# Minibinder design against a Pseudoxanthomonas DUF3247 protein

The target was a DUF3247 family protein from Pseudoxanthomonas, possibly a single domain of it.

Target sequence: MNELPERIVESQEEIARLEALCRVLDDQAQVRLRLADGSYVDGVVAVRPSMQTFRLDGREGTNALLRLEPLSGTTPPRYLWLDGVAEVIRLGTA

The site consisted mainly of two target strand segments, Q52 to L56 and R78 to W81, with neighbouring strands and loops. The starting design, an 87-residue minibinder, paired its first strand with the backbone of target Y79 and its fourth with that of target T53 and R55.

Starting sequence: MIKILDIKIEPETMINNNGKEVEMYMLRIDFEDENGKVKYIEAIAYADSKENLFIANGTDDGKVELTEEDYKELTKKAKEELEKYLQ

Computed backbone of the complex, before any changes:
């Protein structure tokens, strides 16, 4: 069973949480993200994520994609579904 | 009806809920709306389940209005292009 496709969010409480996350994830902000399992991911917010409607197999809901660039070096950017972010810790201003 | 102009595909890395990196493909689909205005949307396919295509229909500038017929056309063309890309 593929757990990743369940990123179609419909709950009003969760949508409000995602909106709040979008507000704190400023362009070029250096952040540490706490994920749902308690792990951390560090990066630079490439661009403020925006709420979008995502559709999969006739199911429709709200989420956002966050693009993180590395804090240092030239490794490729990585994407996260915003609903998987439990906490944002600001590390500084990029 | 929309008119699909171009589909660009890039391999990308996603971090899943368990902090693990997984492969995916980001598709940018440029199209012309019924008024002739050029717009785009994005779609995501995971490398291990490419048949499941997430289609985004919103941007910072607002929602892209798509009919069920538009979604079917977009899905069909995107899957065709992804299949060719992977050949």
């Amino acid at each position: 069973m593929n757990e990743l496709p369940e990123r179609i969010v419909e709950s009003q409480e969760e949508i409000a949480r995602l909106e709040a996350l979008c507000r704190v994830l400023d362009d070029q902000a250096q952040v540490r993200l706490r994920l749902a399992d308690g792990s951390y991911v560090d990066g630079v917010v490439a661009v403020r994520p925006s709420m979008q409607t995502f559709r999969l197999d006739g199911r429709e809901g709200t989420n956002a994609l966050l693009r993180l660039e590395p804090l240092s070096g030239t490794t490729p950017p990585r994407y996260l579904w915003l609903d998987g972010v439990a906490e944002v810790i600001r590390l500084g201003t990029a | 009806m929309i008119k699909i102009l171009d589909i660009k595909i890039e391999p990308e890395t996603m971090i899943n809920n368990n902090g693990k990196e997984v492969e995916m493909y980001m598709l940018r689909i440029d199209f012309e709306d019924e008024n002739g205005k050029v717009k785009y949307i994005e779609a995501i396919a995971y490398a291990d389940s490419k048949e499941n295509l997430f289609i985004a229909n919103g941007t910072d500038d607002g929602k892209v209005e798509l009919t069920e017929e538009d979604y079917k056309e977009l899905t069909k063309k995107a899957k065709e292009e992804l299949e060719k890309y992977l050949q």

All structures and outcomes here were computed, and no binding measurement backs them. Each variant made one or more replacements in the binder and was compared with the running best, initially the starting design.

Variant 1. D60→M replaced a loop aspartate that only grazed target S50. The predicted effect was neutral. Methionine made equally little contact, which suggested that neither charge nor hydrophobicity counted for much here.

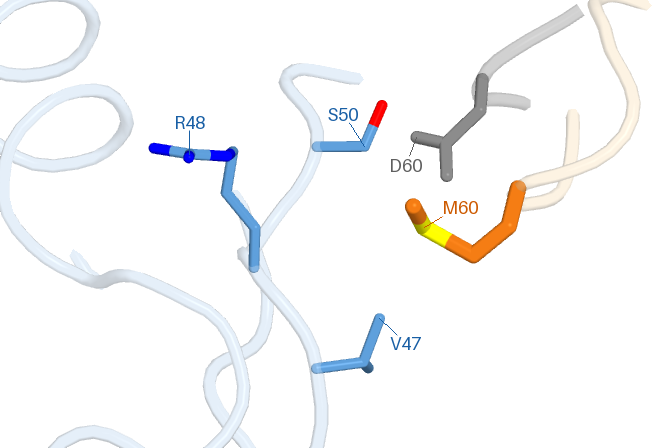
Binder D60→M near target V47, R48 and S50, with the old side chain gray, the new one orange and target residues blue. Dashes in these pictures mark polar contacts in a single prediction; only those that persist from model to model count as bonds in the text.

Variant 2. N17→P/A56→N/Y71→L changed a loop residue hydrogen-bonded to target R7, a fourth-strand residue against target F54 and a helix residue against target R55. The modelled interaction stayed about as strong, and the set was not kept. P17 lay against target R7 and G84 and made a backbone hydrogen bond with D37. N56 kept the target F54 contact and hydrogen-bonded to Q52, while L71 still met target R55. Binder G58 also paired with the target T53 backbone, but the new bonds brought no net benefit.

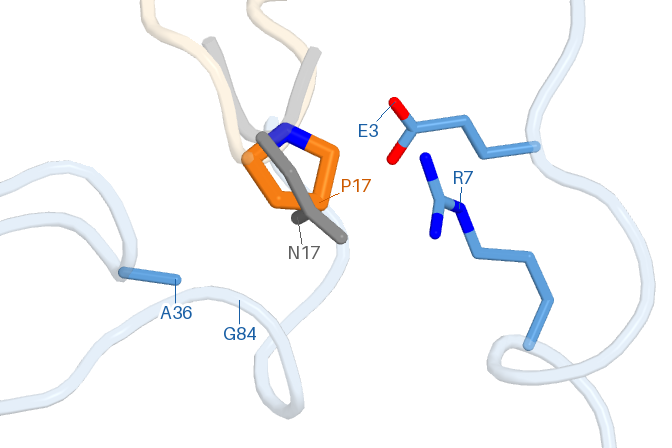
Binder N17→P with target E3, R7, A36 and G84.

Variant 3. I15→L altered a first-strand residue that nestled among target V41, R78 and L80 and shared a backbone hydrogen bond with Y79. It was predicted to be harmless. Leucine preserved all these contacts, so the spot seemed to accept either branched hydrophobic shape.

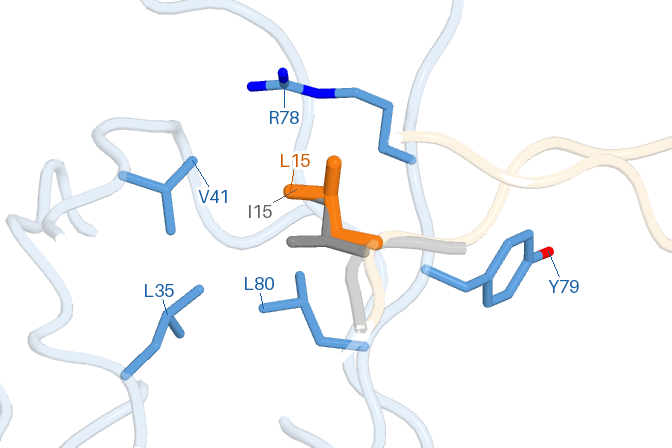
Binder I15→L among target L35, V41, R78, Y79 and L80.

Variant 4. N16→Q lengthened a first-strand amide that brushed target L35. By the score, the variant was level with the running best. Glutamine remained just as peripheral. Elsewhere, binder K63 gained a salt bridge with target E60, and binder E21 stopped packing against target R78.

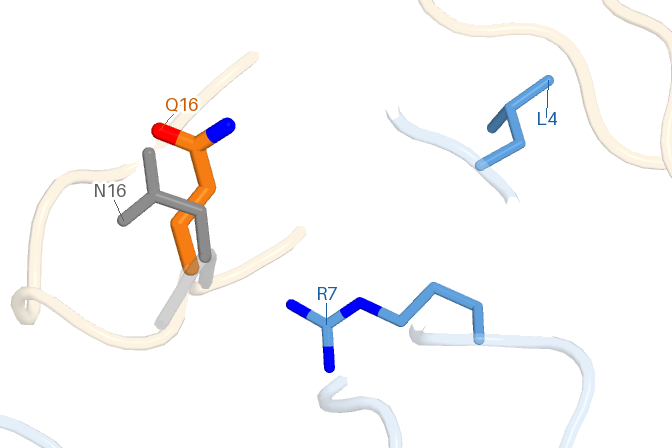
Binder N16→Q with target L4 and R7.

Variant 5. T13→E replaced a first-strand threonine that rested on target R78 and hydrogen-bonded, backbone to backbone, with Y79. Predicted binding hardly moved. Glutamate kept the backbone bond but lost the R78 contact and formed no salt bridge, while binder G58 lost its bond to target Q52. The backbone probably mattered more than the side chain at position 13.

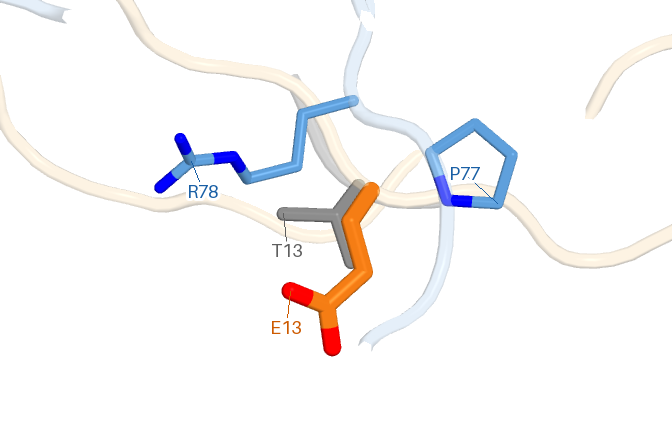
Binder T13→E beside target P77 and R78.

Variant 6. G58→D added a side chain to a fourth-strand glycine whose backbone hydrogen-bonded to target Q52. The replacement was predicted to be harmless, though no help. The bond disappeared and aspartate only skimmed target M51, Q52 and T53, so that bond appeared dispensable.

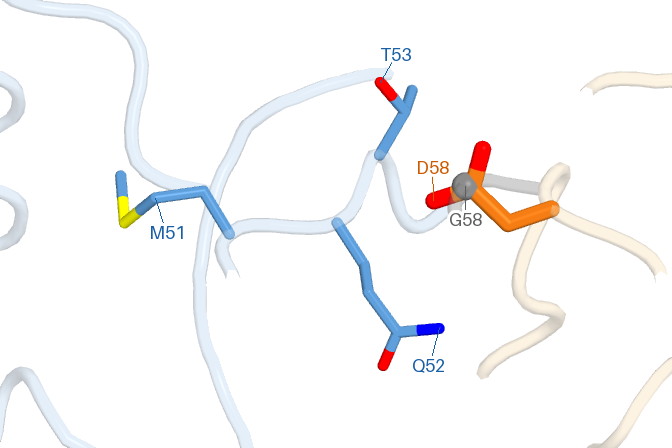
Binder G58→D near target M51, Q52 and T53.

Variant 7. N57→L changed a fourth-strand residue that met target T53 through both packing and a backbone hydrogen bond. The modelled interaction got stronger, and this variant became the running best. Leucine kept both contacts and also reached target E60, although binder F54 lost touch with target I8. A less polar side chain probably covered the T53 methyl group and the carbon stem of E60 better than the short amide had.

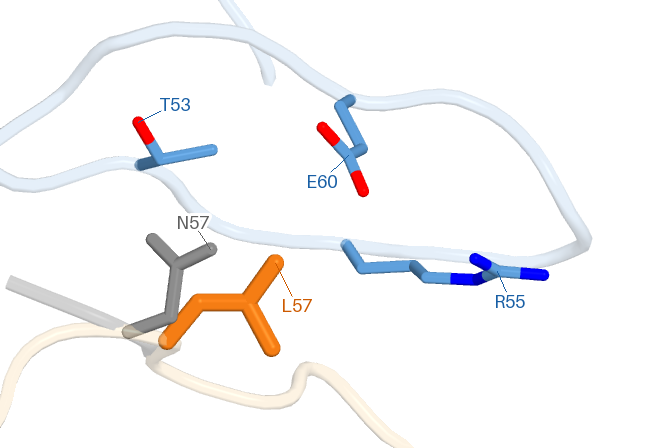
Binder N57→L with target T53, R55 and E60.

Variant 8. T59→G removed the side chain from a loop residue that had no stable contact with the target. The predicted effect was strongly negative, and no reliable pose emerged. Interface contacts did not explain this. Glycine may have loosened the loop that follows the fourth strand, making that strand harder to hold in place.

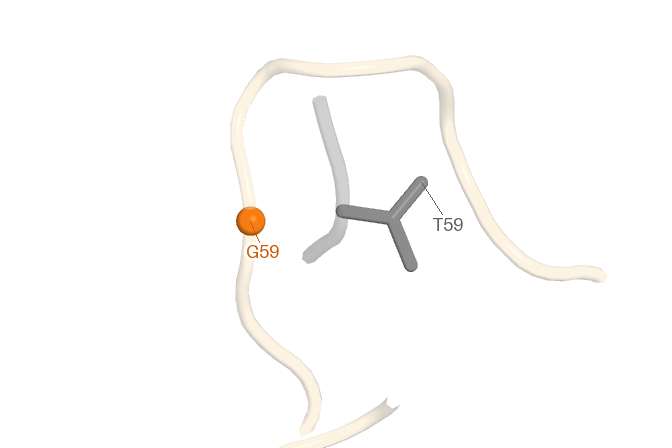
Binder T59→G overlaid on the running best's pose, with no target residue close enough to draw.

Variant 9. N17→P/A56→N/T59→G changed a loop residue now only loosely near target R7, D37 and their neighbours, the alanine against target F54, and the threonine that lacked a steady partner. The variant was far inferior by the score. The binder adopted a different pose, with P17 on target Y79, N56 scarcely reaching target Q52 and L65, and G59 still without a partner. T59→G was the likeliest cause, since it had been damaging alone, whereas the other two had been tolerated in variant 2.

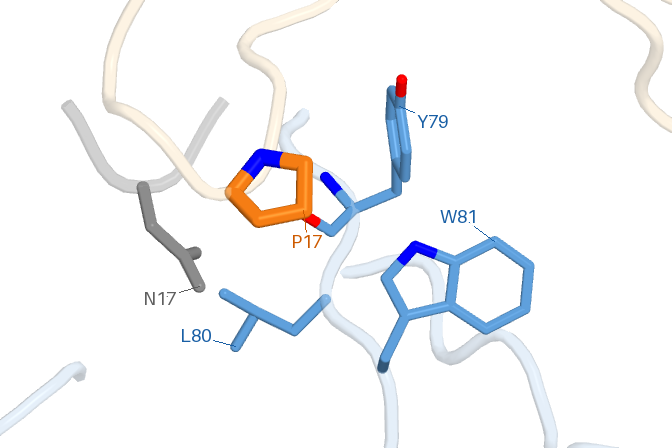
Binder N17→P with target Y79, L80 and W81, the old binder overlaid on the variant's pose.

Variant 10. E12→R reversed the charge of a first-strand residue lying against target Y79. The modelled interaction got weaker. Arginine still lay on Y79, but binder M14 lost contact with target L80. The contacts offered no clear explanation, though a positive charge may have been unwelcome on a strand running past target R78.

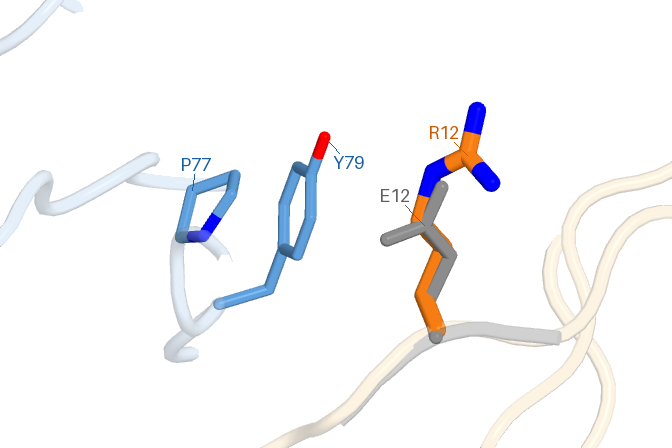
Binder E12→R beside target P77 and Y79.

Variant 11. M26→Q/A56→L/Y71→N replaced a second-strand methionine on target Y79, the alanine on target F54, and the helix tyrosine, which leaned on target R55 and now also hydrogen-bonded to the target D57 backbone. The set was predicted to be very harmful, and the binder could not be placed with confidence. Two packing residues had become amides and a small one had grown, so lost hydrophobic cover or crowding could have been responsible. No single replacement could be blamed.

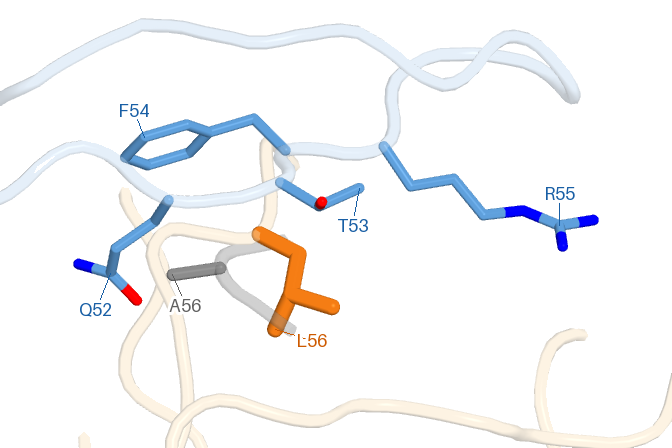
Binder A56→L overlaid on the running best's pose, with target Q52, T53, F54 and R55.

Variant 12. M14→Y/N17→Q/N18→D altered the first-strand methionine that contacted target Y79, L80 and W81, plus two loop asparagines at the fringe of the site near target D37. Predicted binding became much weaker, with no dependable pose. A rigid tyrosine ring may have fitted badly where flexible methionine had lain against aromatic residues, but this variant could not separate the three replacements.

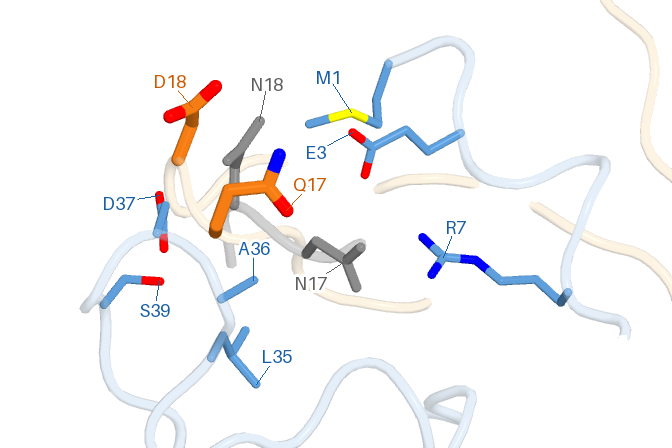
Binder N17→Q/N18→D overlaid on the running best's pose, with target residues including R7, A36, D37 and S39.

Variant 13. N18→D alone put a charge on the loop residue that lightly touched target D37 and S39. The predicted effect was negligible, and the running best stood. Aspartate kept the same faint contacts. The loss in variant 12 therefore probably came from M14→Y, N17→Q or the combination.

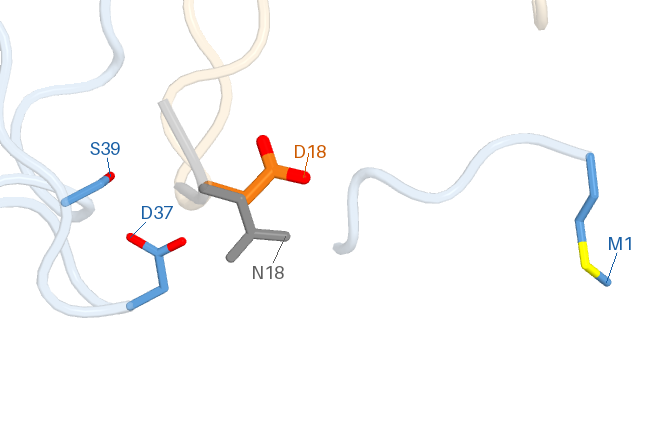
Binder N18→D near target M1, D37 and S39.

Variant 14. L57→K replaced the leucine that lay against target T53 and E60 and paired with the T53 backbone. The two designs were about equal by the score, so leucine stayed. Lysine retained those contacts, reached target R55 and formed a salt bridge with E60. Binder F54 regained target I8, and binder G58 paired with the target T53 backbone. Lysine's carbon chain probably stood in for leucine, while the exposed salt bridge added little.

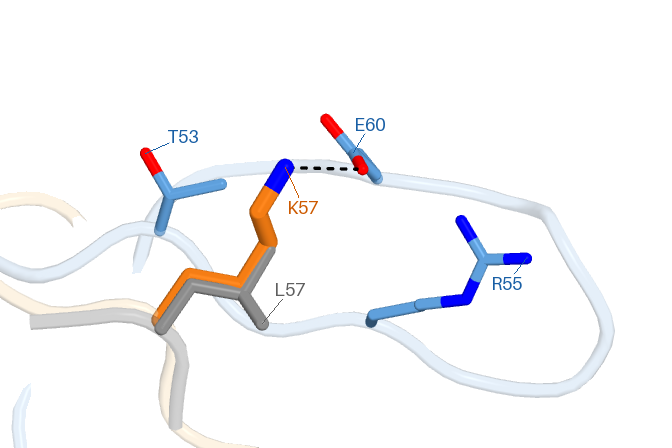
Binder L57→K with target T53, R55 and E60.

Variant 15. A56→P changed the fourth-strand alanine that faced target F54. The predicted effect was severely negative, and the complex had no trustworthy pose. Proline lacks a backbone NH and bends strands, so it probably disturbed the pairing of binder I55 and L57 with the target on either side.

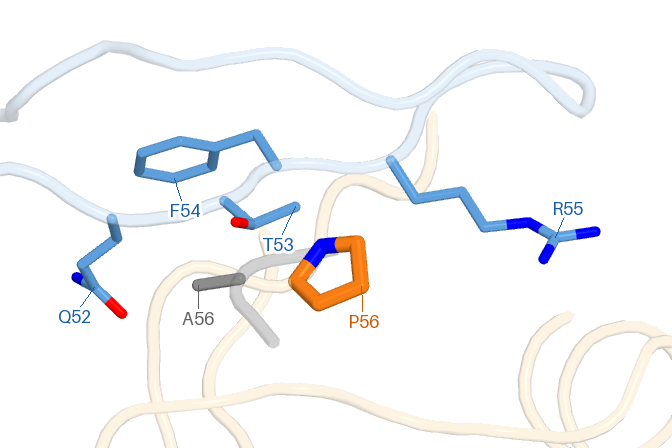
Binder A56→P overlaid on the running best's pose, with target Q52, T53, F54 and R55.

Variant 16. A56→F put an aromatic ring at the same position opposite target F54. The modelled interaction got far weaker, again without a credible pose. Space was the likely limit: alanine and asparagine had been accommodated here, whereas phenylalanine, and perhaps leucine in variant 11, seemed too bulky.

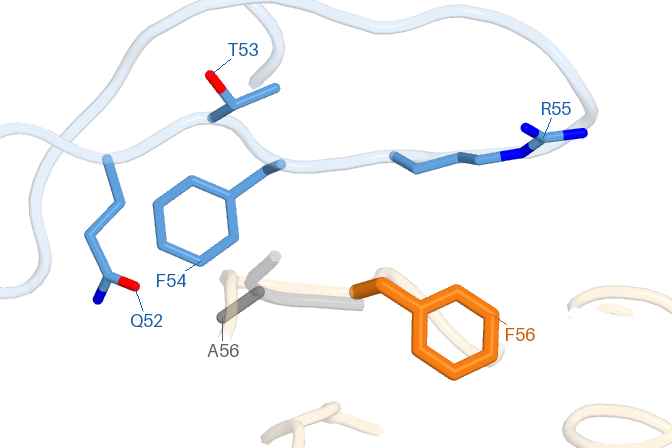
Binder A56→F overlaid on the running best's pose, with target Q52, T53, F54 and R55.

Variant 17. N16→F/N17→E/L53→F changed three marginal residues: N16 near target L35, N17 near target R7 and D37, and loop residue L53 near target R55 and L56. Together they were predicted to be highly harmful, and no convincing pose was found. The light original contacts did not account for this. The new rings may have crowded the interface, or glutamate may have been repelled by target E3 and D37.

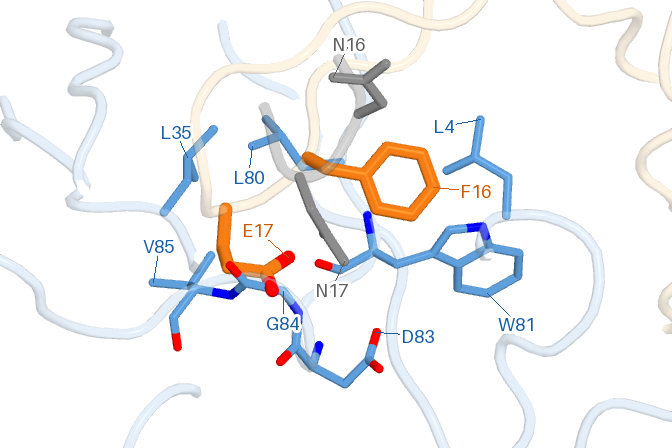
Binder N16→F/N17→E overlaid on the running best's pose, with target residues including L35, L80, W81 and D83.

Variant 18. Y46→I/S49→E/Y71→F replaced a third-strand tyrosine that touched target L4 and hydrogen-bonded to W81, a loop serine by then without a steady partner, and the helix tyrosine on target R55 and D57. The variant was superior by the score and became the running best. E49 formed a salt bridge with target R7, I46 only brushed target R7 and W81, and F71 stayed on target R55 without the hydrogen bond to D57. Binder N52 gained target L56, and binder F54 exchanged target L4 for I8. The contacts of binder M14 with target L80 and binder G58 with target Q52 were lost. The salt bridge, perhaps given room by the smaller residue at 46, was a plausible source of the gain, but no replacement was tested alone.

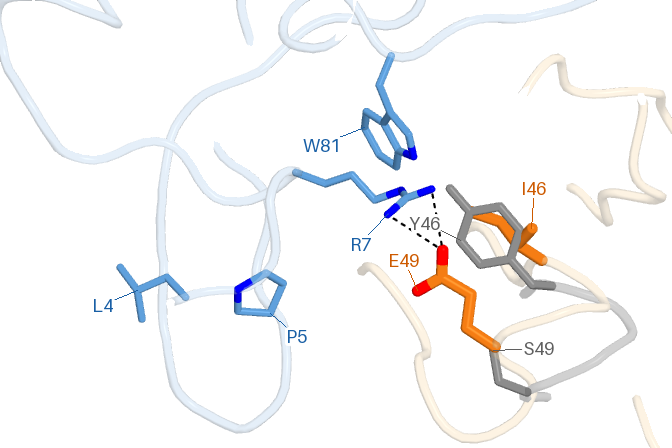
Binder Y46→I/S49→E with target L4, P5, R7 and W81.

The best design overall was variant 18, which carried Y46→I/S49→E/N57→L/Y71→F. It was superior to the starting design by the score, and its interface was predicted with confidence.

Final sequence: MIKILDIKIEPETMINNNGKEVEMYMLRIDFEDENGKVKYIEAIAIADEKENLFIALGTDDGKVELTEEDFKELTKKAKEELEKYLQ

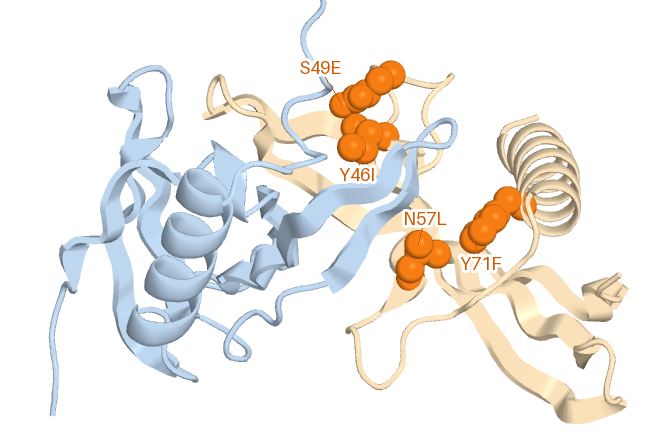
The final complex, with the target pale blue, the binder pale orange and side chains that differ from the start as orange spheres.

The predictions favored a binder that paired with both target strand segments: positions 13 and 15 with the backbone of target Y79, and 55, 57 and 58 with that of target R55 and T53. Hydrophobic side chains covered the surface around them. Binder M14, M24 and M26 gathered on target Y79, isoleucine or leucine at 15 met target V41 and L80, binder I44 met target L65, and binder F54 lay against target I8, L56 and W81.

Position 56 was best kept small, and 57 did better with leucine or lysine than with asparagine. Phenylalanine at 71 lay against target R55 in the best design, where charges were also matched around the rim: binder E21, E49 and E68 with target R78, R7 and R55 respectively, and binder K63 with target E60. Most of these pairs were not tested individually.

The predictions argued against proline or a bulky ring at 56, glycine in place of T59 and arginine in place of E12. With less certainty, because they came only in combinations, they also discouraged tyrosine at 14, amides at 26 and 71, and phenylalanine at 16 and 53.